The target is a DNA-binding transcriptional regulator of the MarR family.

Target sequence: MTEPRWLDEHEKAAWIAFLSATNLVNRRLEQQLKDDAGLSHTQYEVLVQLNAADGGALRMTELADRLVTSKSGLTYQITQLERAGLVFRRSCPSDVRGVFAEITDQGREMLRLAAPGHVEAVRHALIDVLSPDQLAHIAEGLGEVARRLRS

Starting binder: HNGGTGQDAENRAFARGLLRNILQLILIVFLPPEEHEDDPEIKAEADQAIEDALDTVADKLPPEEVEEAKELVEKAKKSPAAVQPFVRLIRR

Every structure and outcome here is a computed prediction, with no binding measurement behind it.

Round 1 tests Q24V/I28V/E37Y in the binder. On its first helix, Q24 rests against target W15, and I28 sits among target L7, K12 and W15. Loop residue E37 only grazes target E9. The result is a large predicted loss. The variant cannot be placed reliably on the target, so there are no new contacts to read. The shorter valines may leave the patch around W15 poorly covered, but no single mutation can be blamed.

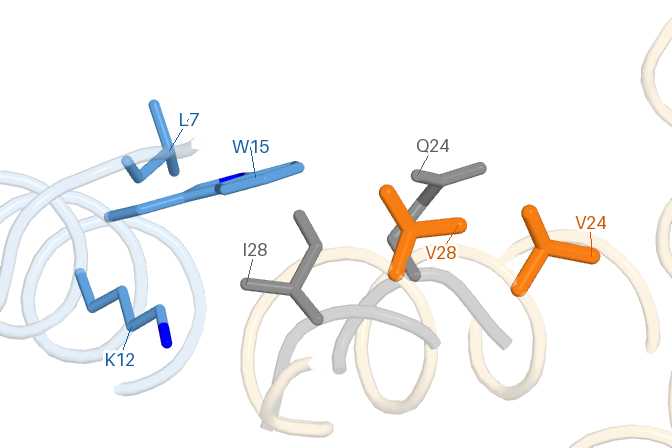
I28V and Q24V, overlaid on the earlier pose near target L7, K12 and W15, with old side chains gray, new ones orange and target residues blue. Here and below, any dashes link polar atoms that lie close in one sampled model; the text goes by what most predictions agree on, which may be fewer bonds.

Round 2 returns to the starting binder with E37D, shortening the acid that skims target E9. The prediction is essentially unchanged, and the baseline stays. D37 is just as marginal, as might be expected when the charge is kept at the rim of an interface.

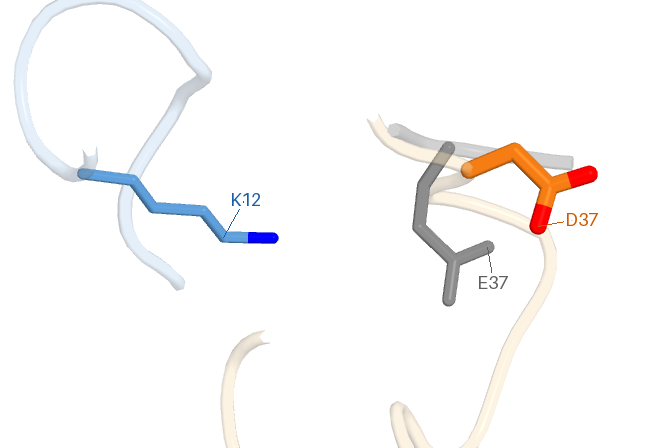
Binder E37D, with target K12.

Round 3 makes A53H on the second helix, where alanine scarcely reaches target N23. This gives a predicted gain and becomes the baseline. The histidine lies against both target L19 and N23, so the larger side chain probably fills space that a methyl group leaves empty.

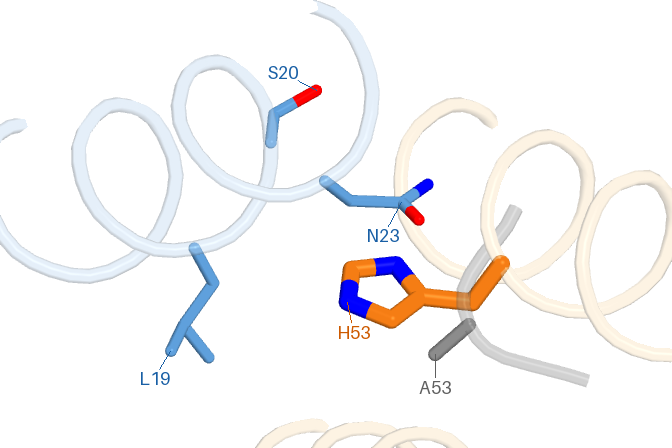
Binder A53H beside target L19, S20 and N23.

Round 4 tries H36F/D59N. Loop residue H36 brushes target K12, while D59, on the second helix, forms a salt bridge with target R27. A predicted loss follows, and the pair is dropped. F36 finds no lasting partner, and N59 hardly meets R27. Trading a carboxylate for a neutral amide beside arginine is the likeliest cost, though the phenylalanine may contribute.

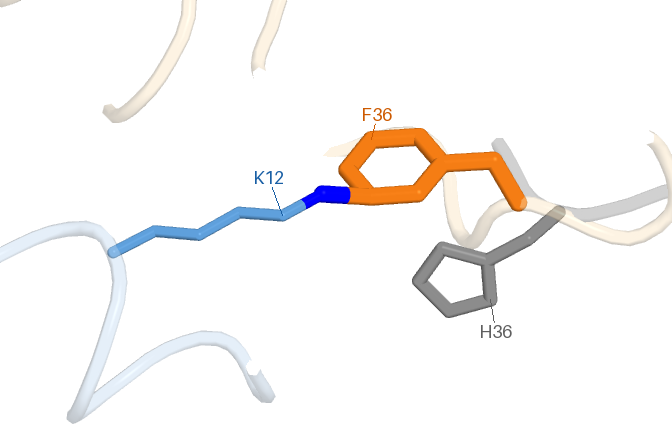
Binder H36F near target K12.

Round 5 pairs two helical mutations, G6D/T56Q. G6 has only a glancing contact with target Y76, while T56 hydrogen bonds to target N23 and leans on R27. The variant shows a predicted loss and is set aside. D6 now rests on Y76 and Q56 keeps both partners, so the local contacts do not explain it. Elsewhere, binder H53 loses target L19 and binder D52 loses a backbone hydrogen bond with N23, suggesting that the second helix sits differently.

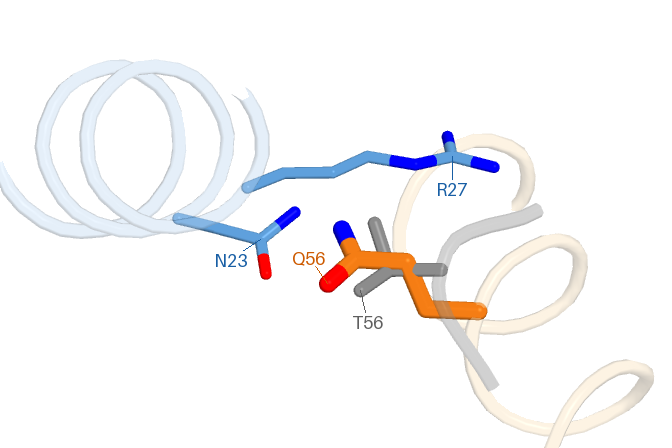
Binder T56Q with target N23 and R27.

Round 6 replaces two loop acids with D38S/D39S. D38 forms a salt bridge with target K12, and D39 lies close to the like charge of target E9. The outcome is a predicted gain, and both serines join the baseline. S38 hydrogen bonds to K12, and S39 makes side-chain and backbone hydrogen bonds with E9. Nearby, binder P32 reaches target W6, and binder H36 gains a backbone hydrogen bond with K12. Removing negative charge near E9 plausibly lets the loop settle, outweighing the lost salt bridge.

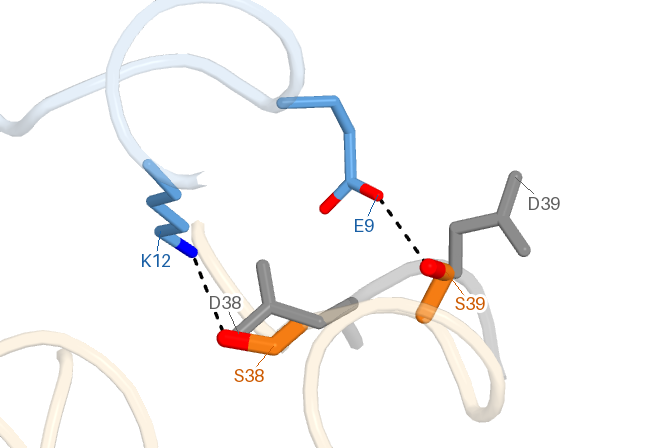
Binder D38S/D39S facing target E9 and K12.

Round 7 tests N2L/S39H. N2, near the binder's amino terminus, has no regular partner, while S39 hydrogen bonds to target E9. The prediction holds level, and neither mutation is kept. L2 remains unengaged. H39 retains the backbone hydrogen bond and replaces the side-chain bond with packing against E9, which suggests that losing the acid matters more here than having serine.

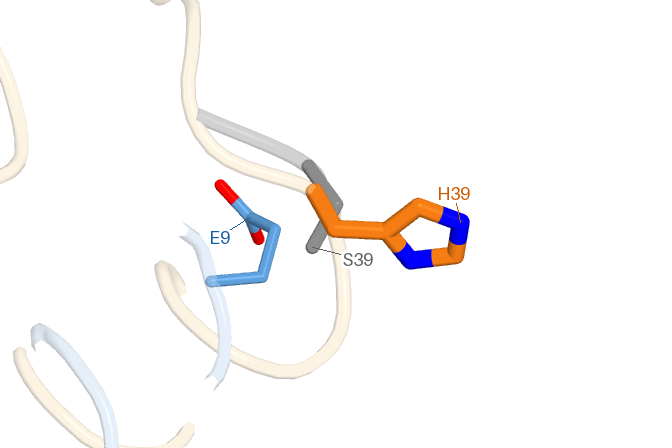
Binder S39H next to target E9.

Round 8 introduces H1V/H53Y. H1 makes no consistent contact, and H53 lies against target L19 and N23. There is no clear predicted change, so the baseline stands. V1 stays free, while Y53 keeps both partners and adds a hydrogen bond to the L19 backbone. That addition may be offset elsewhere, since binder N21 loses L19 and binder K60 loses its salt bridge with target E30.

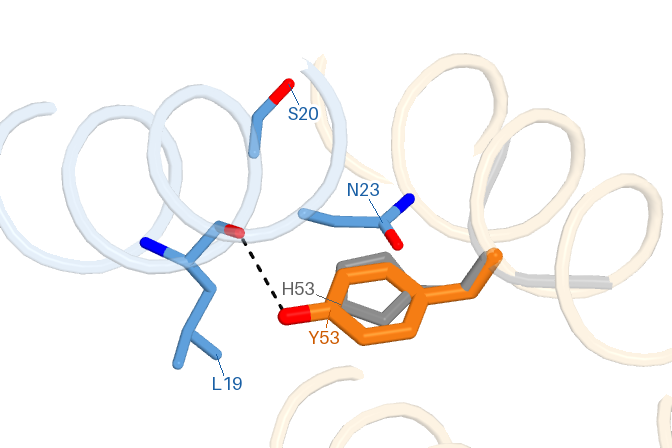
Binder H53Y among target L19, S20 and N23.

Round 9 makes L27V/S38E. L27, on the first helix, lightly touches target W6, and S38 hydrogen bonds to target K12. The pair brings a predicted loss and is discarded. V27 has no stable contact. E38 forms a salt bridge with K12, but binder P32 leaves W6, and the backbone hydrogen bonds of binder H36 and S39 disappear. These contacts arrived in round 6, so an acid at 38 may unsettle the loop even while pairing with lysine, although L27V could share the blame.

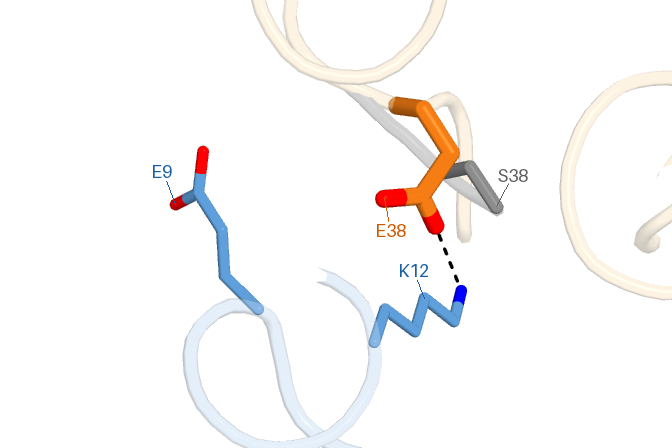
Binder S38E with target E9 and K12.

Round 10 tries Q24W alone. In this baseline, the glutamine makes only faint contact with target W15. The predicted effect is neutral, and glutamine stays. W24 engages W15 no more closely, so the extra aromatic surface apparently goes unused.

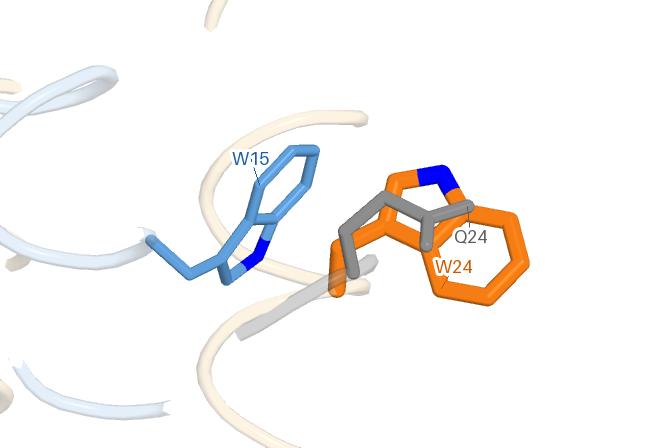
Binder Q24W beside target W15.

Round 11 combines I28Y/E45M. I28 nestles among target L7, K12 and W15, and E45, on the second helix, lies against target I16. Neither a gain nor a loss is predicted, leaving the baseline in place. Y28 keeps only L7, while M45 covers target A13 as well as I16. Packing lost at one site may be repaid at the other.

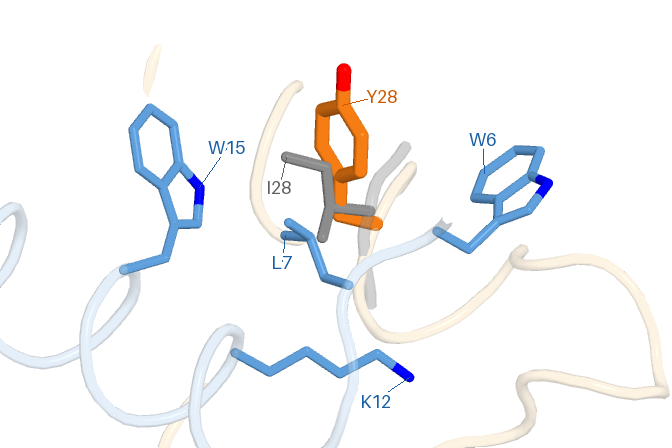
Binder I28Y with target W6, L7, K12 and W15.

Round 12 tests L25D/P32K/I42V. L25, on the first helix, presses against target I16 and L19, and loop residue P32 meets target W6. I42, on the second helix, contacts target E9, K12 and A13. The predicted loss is large, and nothing is carried forward. K32 still meets W6 and V42 keeps only K12, while D25 merely skims target W15, I16 and L19. The aspartate is the main suspect, because a short, charged side chain is costly to bury against a hydrophobic surface.

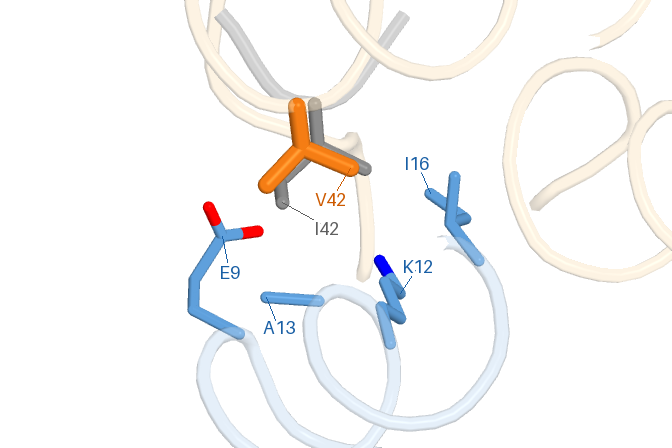
Binder I42V near target E9, K12, A13 and I16.

Round 13 makes F14K/Q24S/H53L. F14, on the first helix, has no settled partner, Q24 grazes target W15, and H53 rests on target L19 and N23. Together they yield a predicted gain and form the new baseline. K14 makes a salt bridge with target E30, S24 hydrogen bonds to W15, and L53 keeps only N23. The two new polar pairings are a plausible source of the gain, but the three contributions cannot be separated.

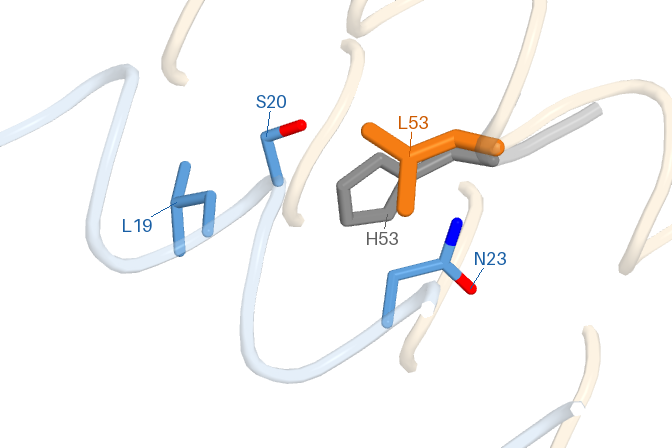
Binder H53L alongside target L19, S20 and N23.

Round 14 tries E37H, at a loop position on the fringe of target E9 and K12. The prediction stays about the same, and glutamate is retained. H37 is equally peripheral, which may be why removing this charge matters so little.

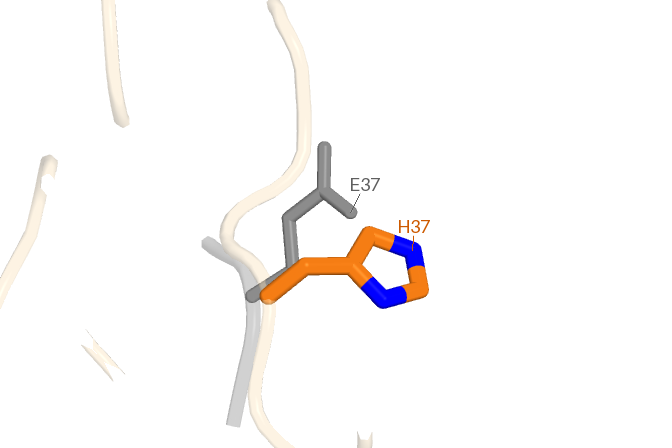
Binder E37H, with no target residue near enough to draw.

Round 15 tests I42V by itself, trimming the side chain that contacts target E9, K12 and A13. No appreciable change is predicted, so isoleucine remains. V42 loses A13 but holds the other two. Although the baseline has changed since round 12, this tolerance points to L25D or P32K as the main cause of that loss.

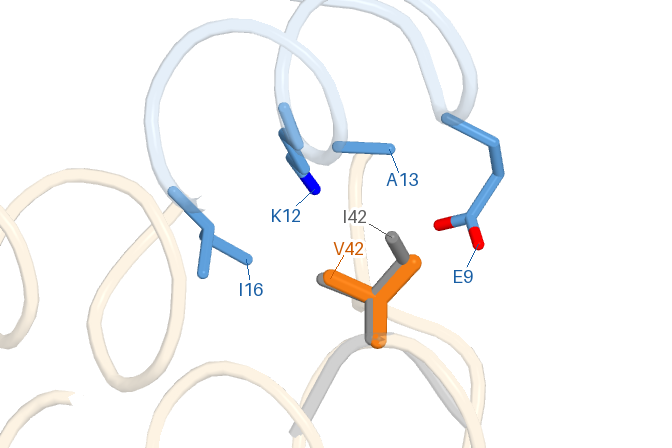
Binder I42V with target E9, K12, A13 and I16.

The best design is the baseline from round 13. It differs from the starting binder by F14K/Q24S/D38S/D39S/A53L, shows a large predicted gain over it, and has a confidently modelled interface.

Best design: HNGGTGQDAENRAKARGLLRNILSLILIVFLPPEEHESSPEIKAEADQAIEDLLDTVADKLPPEEVEEAKELVEKAKKSPAAVQPFVRLIRR

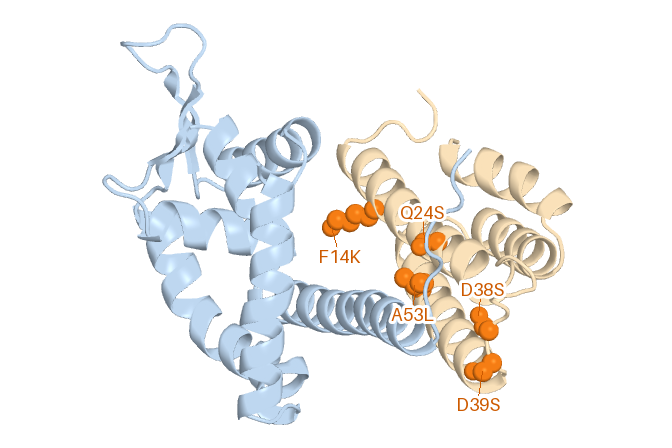
The whole complex, with the target pale blue, the binder pale orange and the side chains of F14K/Q24S/D38S/D39S/A53L as orange spheres.

Against this target, the predictions favor a hydrophobic center flanked by matched polar groups. Binder L25 and I28 supply the center, covering target L7, W15, I16 and L19, with isoleucine or valine at binder 42 nearby. Binder 53, facing target N23, appears to prefer something larger than alanine: histidine helps on its own, and tyrosine and leucine are accommodated in combination with other mutations. Serine at binder 24 offers a hydrogen bond to target W15, where tryptophan adds no predicted benefit.

On one flank, the predictions favor uncharged hydrogen-bonding residues at binder 38 and 39, opposite target K12 and E9. On the other, the best design keeps T56 against target N23 and matches charges, with binder D59 meeting target R27 and binder K14 and K60 meeting target E30. Binder positions 1, 2 and 37 seem tolerant. The changes to avoid, each inferred from combined mutations, are an acid at binder 25, acids at 38 and 39, valines at both 24 and 28, glutamine at 56, and removal of the negative charge at 59.